The site on the MoaF-like domain-containing protein from Myroides mixes aromatic and aliphatic side chains with charged and polar ones, many of them in loops. A binder must cover the nonpolar surface without leaving buried polar groups unpaired. None of the 63-residue minibinders described here has been made or assayed; their structures and binding outcomes are all computed.

Target sequence: MPYNYRTMNNKIIIASLAIALSVGACQSKTEKESTSSEILESTSASHTSTLIGHKAEIQFPEMKATIEYTSTDTLHWSTVGENGAVNEGDEKMSYKALGEDLHFLNWIEQDGFTVSQIINTKTGEVTAFWSYNGADQKRESQFVTGTFRLID

Starting binder sequence: MKEKLSMADLSLSFIKLIRRIALERAKEGEPSGTYDVEYDDKNYRITYLYEDGNLFIDVEELD

Here is the predicted structure of the unmutated complex.
Amino acid sequence: MPYNYRTMNNKIIIASLAIALSVGACQSKTEKESTSSEILESTSASHTSTLIGHKAEIQFPEMKATIEYTSTDTLHWSTVGENGAVNEGDEKMSYKALGEDLHFLNWIEQDGFTVSQIINTKTGEVTAFWSYNGADQKRESQFVTGTFRLID
Amino acid sequence: MKEKLSMADLSLSFIKLIRRIALERAKEGEPSGTYDVEYDDKNYRITYLYEDGNLFIDVEELD
């Protein structure tokens, strides 16, 4: 069989990252609670703001990702591979601030590729656990480490 | 005599590339199929199935 597909051939070689809208407005319903809740809420929002609302770069061994953390439950990512291939996507994520500098992010992509990721914004250390279906319908998984830096 | 390479032995950028191509084909109405790709001076045959939000991929190096 002849090969018609030589290299990655994307019509849109560069999709400039669309600026994601951060929607921070929430409809307040009832607010009757105590002062302790206000202090705790303010601290949590401060921890969240070290990542959410920012644009960052994560360098993995063979891949560079640019991510916009648009809200506590959404992100936009873009990757450039070693051969110049560009991929991008929007994800709904489950996010939790584990402390001042530790952020735990989880999402499932359209093809079932699953990411669990811890980012340390102080040290720049990223640990991710990737999971996907591979050969023979076996589920594959691996830890991947990288480095994180803000670029906004 | 050639053993099939594990997905873990392939570069992460290659894995993401071939999954992206397969997903695009599935979105265009071809939920399963086969295509060839050249990467790093080697030729590969990719066989895929997209089913219920899950992409299954098999990779064979061609000689």

Each variant derives from, and is compared with, the best design so far, called the working design. Mutations always refer to the binder.

The computed reading of I15F, R19Q and D36S is a probable loss in affinity. Beforehand, binder R19 forms a salt bridge with target D111, hydrogen-bonds to the target backbone at D111 and N133, and lies against target F113. Binder I15 and D36 meet target Y132 and Y3, respectively. The variant cannot be placed reliably, so the lost charge pair is only a plausible cause.

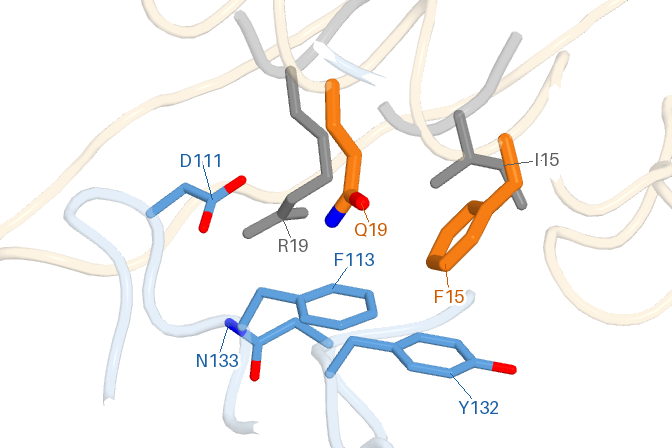
R19Q and I15F near target D111, F113, Y132 and N133, with old side chains gray, new ones orange and target residues blue. These views use one predicted model apiece and draw its polar contacts as dashes; the text follows the consensus of the predictions, so the two can differ.

The S6L, R19L, L23D mutant is predicted to bind far less avidly than the working design. Its placement is uncertain. Binder S6 has no stable contact to lose, but R19L removes a positive charge beside target D111 and L23D adds a negative one, which may turn attraction into repulsion.

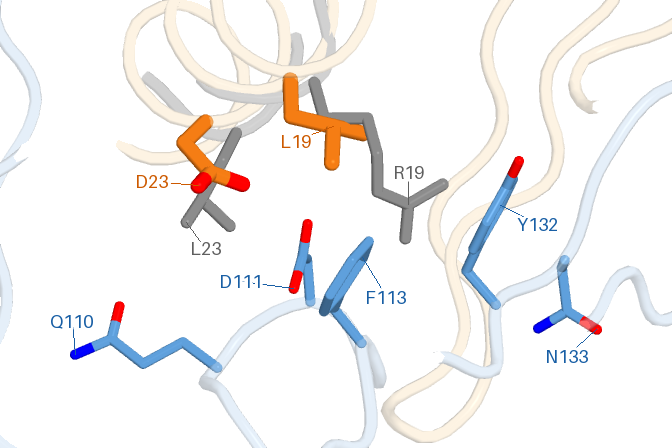
R19L and L23D, overlaid on the earlier pose, near target Q110, D111 and F113.

Against the target, the S13G, L23A, N54R form is predicted to perform worse than the working design. No dependable arrangement emerges. The helix mutations trim side chains that meet target G81 and D111, while N54R puts a positive charge near target R139; any of these could contribute.

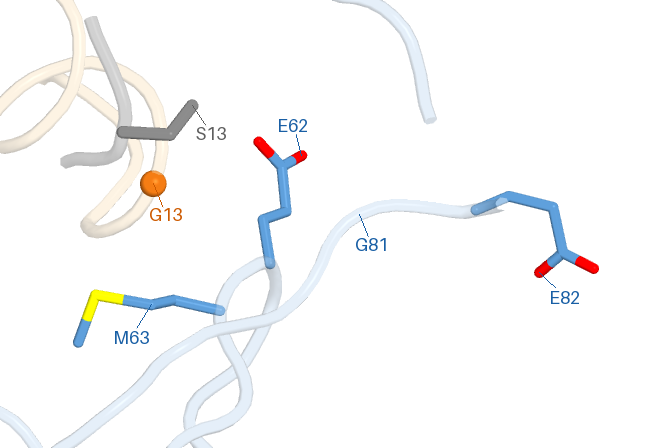
S13G near target E62, M63, G81 and E82.

For M7L, L12I and K16F, the prediction is a large gain in affinity, and this variant becomes the working design. Binder position 16 gives up a salt bridge with target E109, and its new ring nestles among target A15, M63, F113 and W130. Binder I12 adds target P61 to its contacts, while L7 stays against target Y132 and G134. As the binder shifts, its R19 pairs with target E109 but loses its hydrogen bonds to the target backbone. Better nonpolar burial is a likely explanation, although no mutation is isolated.

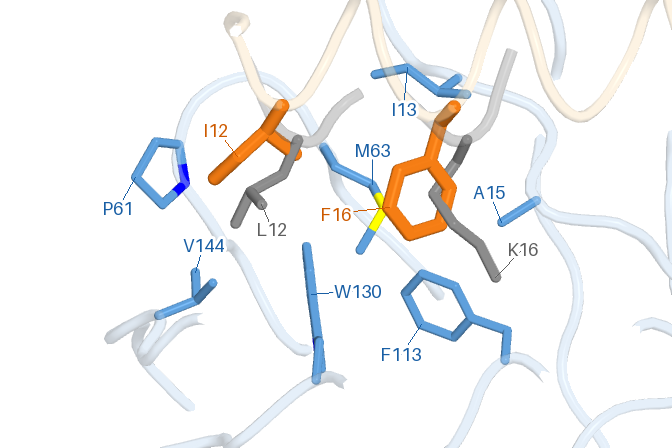
K16F and L12I near target A15, P61, M63, F113, W130 and V144.

The V37R, Y39W, N54E mutant is expected to bind about as avidly as the working design, which is retained. In a shifted pose, binder E54 gains a salt bridge with target R139, R37 loses the valine's contact with target Y5, and W39 only grazes target E82. Gain and loss may cancel.

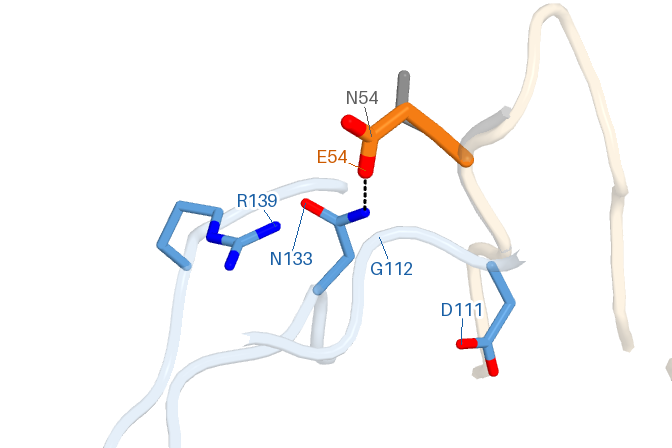
N54E near target D111, N133 and R139, with the old binder overlaid on the new pose.

In modelled binding, the S6K, K27Q, D36Y form performs better than the working design and replaces it. Binder Y36 rests against target Y3, which the aspartate scarcely reaches. Binder K6 trades a hydrogen bond with target E140 for packing, and position 27 remains without a stable partner. The aromatic contact is a plausible, unisolated source of the gain.

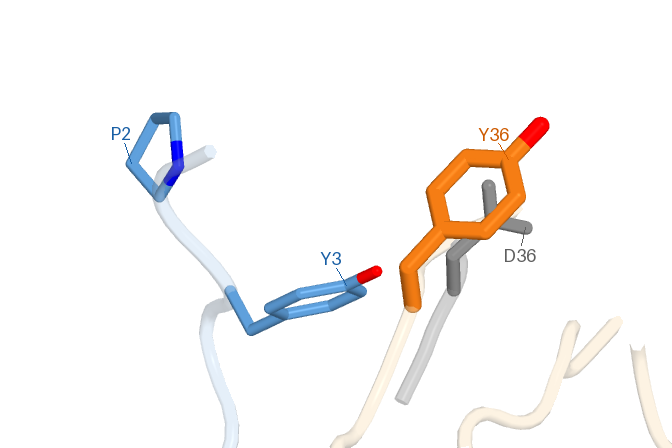
D36Y near target P2 and Y3.

The computed reading of I12P, R20K and Y36D is a large loss in affinity. The binder moves, and its P12 meets target M63 and W130 but loses P61, V144 and the backbone hydrogen bond to E62. Proline lacks an amide hydrogen, which may explain that missing bond. Binder D36 also releases target Y3, while K20 gains target N87.

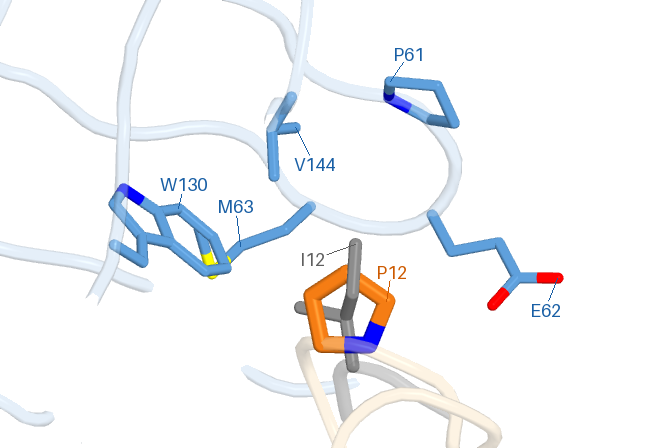
I12P near target P61, E62, M63, W130 and V144.

The I12F, R19Q, Y39H mutant should, by prediction, bind far less avidly than the working design. Its position is unresolved. Phenylalanine may fit poorly among target P61, W130 and V144, and glutamine cannot preserve the salt bridges with target E109 and D111. Binder Y39 has no persistent contact to forfeit.

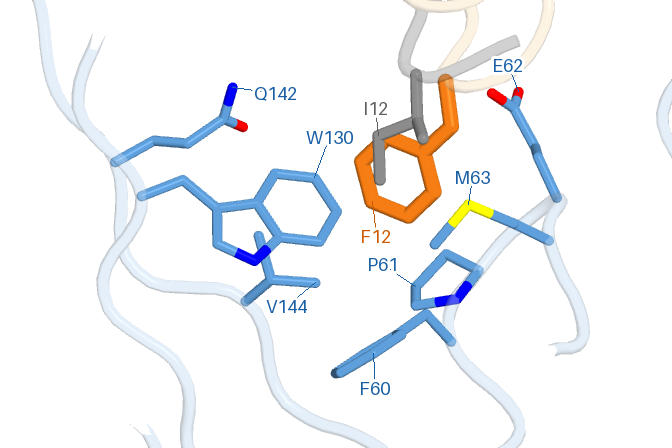
I12F, overlaid on the earlier pose, near target P61, E62, W130 and V144.

Against the target, the R20K, R25K, E38Q form is predicted to perform on a par with the working design and is not adopted. Binder K20 hydrogen-bonds to target N87, K25 meets target Y3, and Q38 stays peripheral. The added contacts bring no evident benefit.

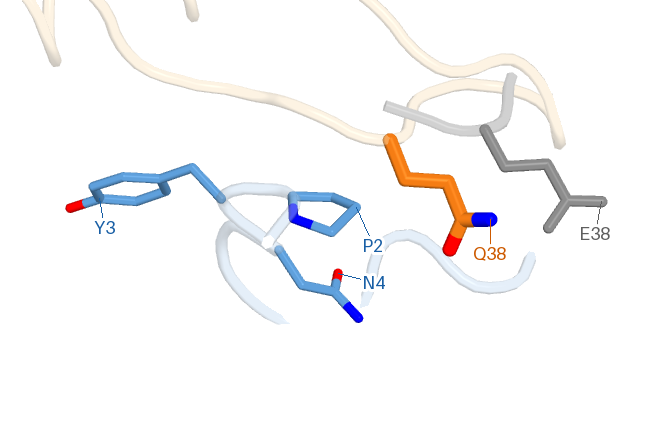
E38Q near target P2, Y3 and N4.

For I12Y, F16M and Y39K, the calculation points to a loss in affinity. In a shifted pose, binder Y12 keeps its nonpolar neighbors but loses the backbone hydrogen bond to target E62. Binder M16 still covers target M63, F113 and W130 and adds S16, L17 and A18, while binder K39 reaches target Y3. With binder S11 and S13 also gaining hydrogen bonds, the contacts do not readily explain the decline.

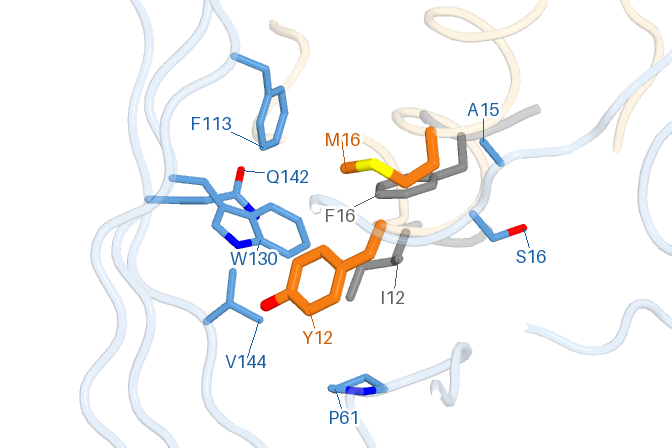
I12Y and F16M near target S16, P61, F113, W130 and V144.

The R20K, A22G, I57M mutant is predicted to bind more avidly and becomes the working design. Binder K20 only brushes target S16, M57 skims target G134 and A135, and G22 has no stable partner. The benefit may be indirect, since binder K4, S13 and L23 gain contacts with target D136, E62 and Q110, respectively.

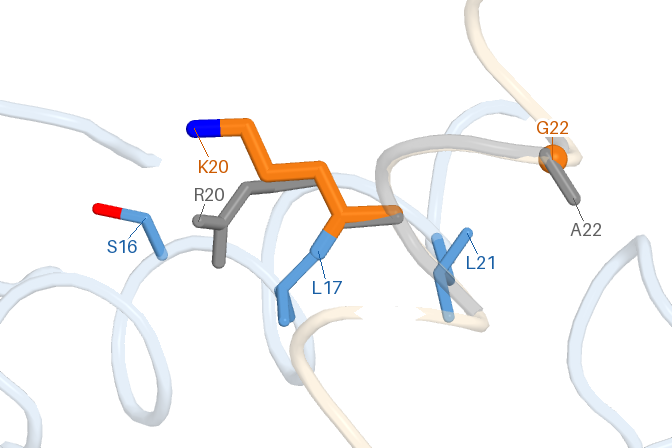
R20K and A22G near target S16, L17 and L21, with the old binder overlaid on the new pose.

In modelled binding, the F16K, Y35F, Y36D form performs far worse than the working design. In that design, binder F16 sits among target I14, M63, F113 and W130, while binder Y36 lies against target M1 and Y3 and pairs its backbone with target N4 and Y5. The charged replacements keep only glancing contacts, and binder position 35 moves from target N4 and Y5 to Y3. Losing both aromatic anchors probably accounts for much of the drop.

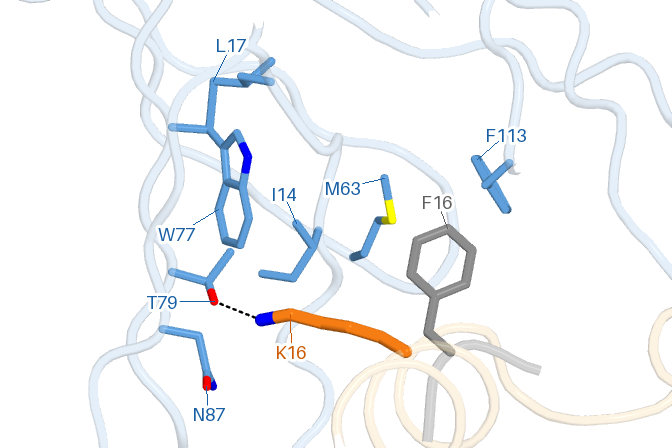
F16K near target I14, L17, M63 and F113.

The computed reading of L7F, N43D and M57E is a steep fall in affinity. No trustworthy pose results. Phenylalanine may be too bulky where binder L7 meets target Y132 and G134, N43D may disturb a hydrogen bond with target Y3, and M57E brings an acid near the loop bearing target D136.

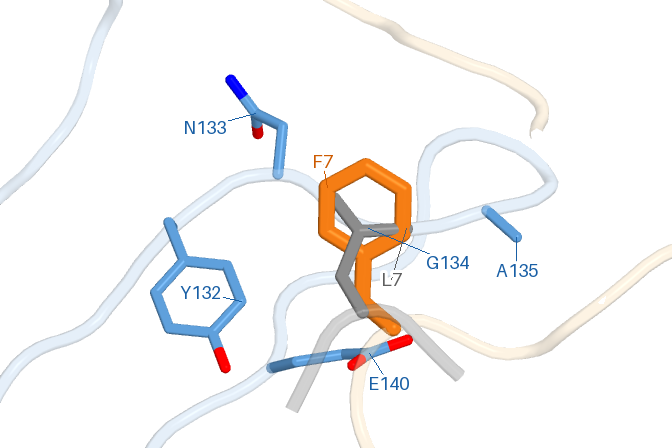
L7F near target Y132, G134 and E140.

The A8W, S11D, S13A mutant is expected to bind far less avidly than the working design. Binder W8 keeps its backbone hydrogen bond to target E140 and adds packing there. However, binder D11 places a like charge beside target E62, and binder positions 12 and 13 lose their hydrogen bonds to that glutamate. Disruption around it is the likeliest cause.

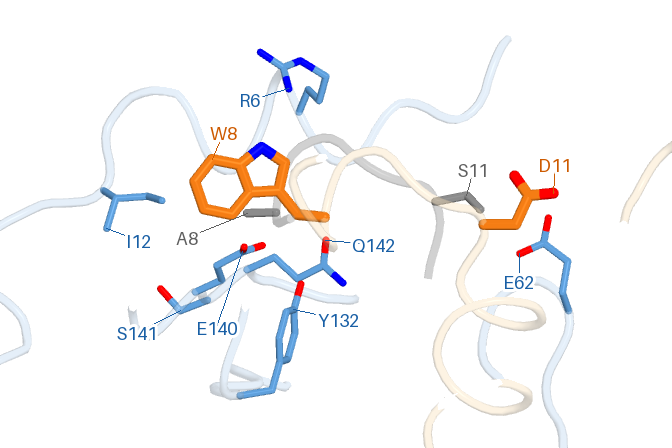
A8W and S11D near target E62, Y132, E140 and Q142.

Against the target, the K6P, F16K, Y36D form is predicted to perform far worse than the working design. Binder K16 touches target L17 and M63 but abandons F113 and W130. Binder D36 disengages from the target's N-terminus, P6 hardly reaches target E140, and binder E38 loses its salt bridge with target R6. Lost aromatic packing is again a reasonable inference.

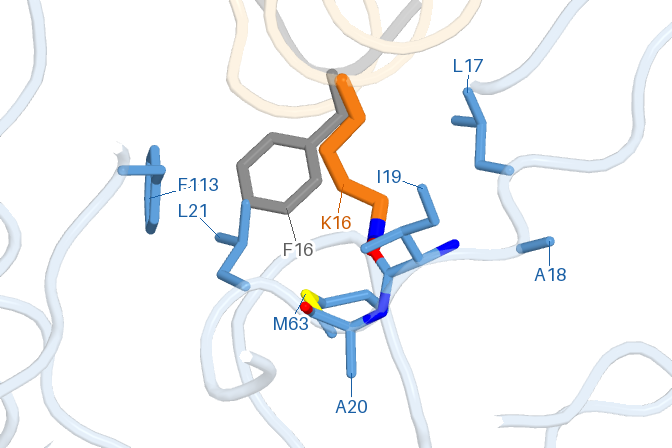
F16K near target L17, M63 and F113.

For I12L, R19K and R25N, the prediction is a large loss in affinity. Binder K19 preserves the salt bridges with target E109 and D111, and L12 still meets target P61 and W130. Yet the pose shifts, binder positions 12 and 13 lose their hydrogen bonds to target E62, and position 25 loses its bond to target Y5. Conserving charge and hydrophobicity at binder positions 19 and 12 is apparently insufficient here.

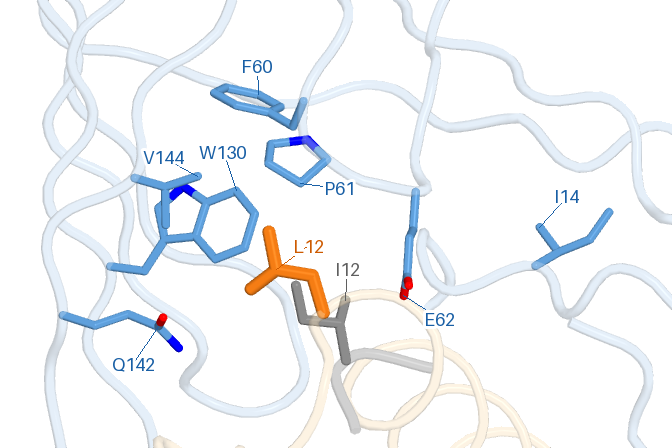
I12L near target P61, E62, W130 and V144.

The S13T, R19M, F56N mutant should, by calculation, bind far less avidly than the working design. It cannot be positioned with confidence. Methionine cannot pair with target E109 and D111, threonine may disturb the serine's bonds to target E62, and F56N removes a ring from target N133 and Q137.

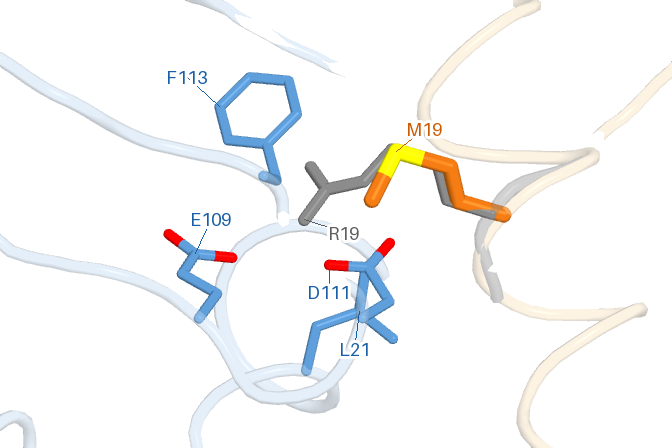
R19M, overlaid on the earlier pose, near target E109, D111 and F113.

The best design overall carries S6K, M7L, L12I, K16F, R20K, A22G, K27Q, D36Y and I57M. It is predicted to bind far better than the starting design, with a confidently modelled interface.

Final binder sequence: MKEKLKLADLSISFIFLIRKIGLERAQEGEPSGTYYVEYDDKNYRITYLYEDGNLFMDVEELD

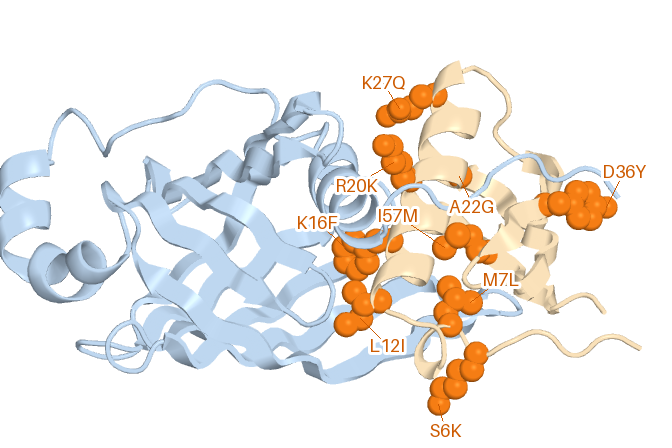
The whole final complex, with the target pale blue, the binder pale orange and side chains that differ from the start as orange spheres.

Because mutations come in groups, the preferences at each position are inferences. The predictions favor a binder helix that covers target P61, M63, F113 and W130 with isoleucine at position 12 and phenylalanine at 16. They favor polar partners on either side: binder R19 for target E109 and D111, and binder S13, with the backbone of position 12, for target E62. Beyond the helix, they favor tyrosine at binder position 36 along the target's N-terminus and leucine at 7 against target Y132, while binder G53 and L55 pair their backbones with target G112 and D111.

The predictions disfavor variants that replace binder R19, even with lysine, exchange I12 for proline, leucine or an aromatic residue, or restore charges at positions 16 and 36. They also argue against adding acidic side chains beside target E62, D111 or D136.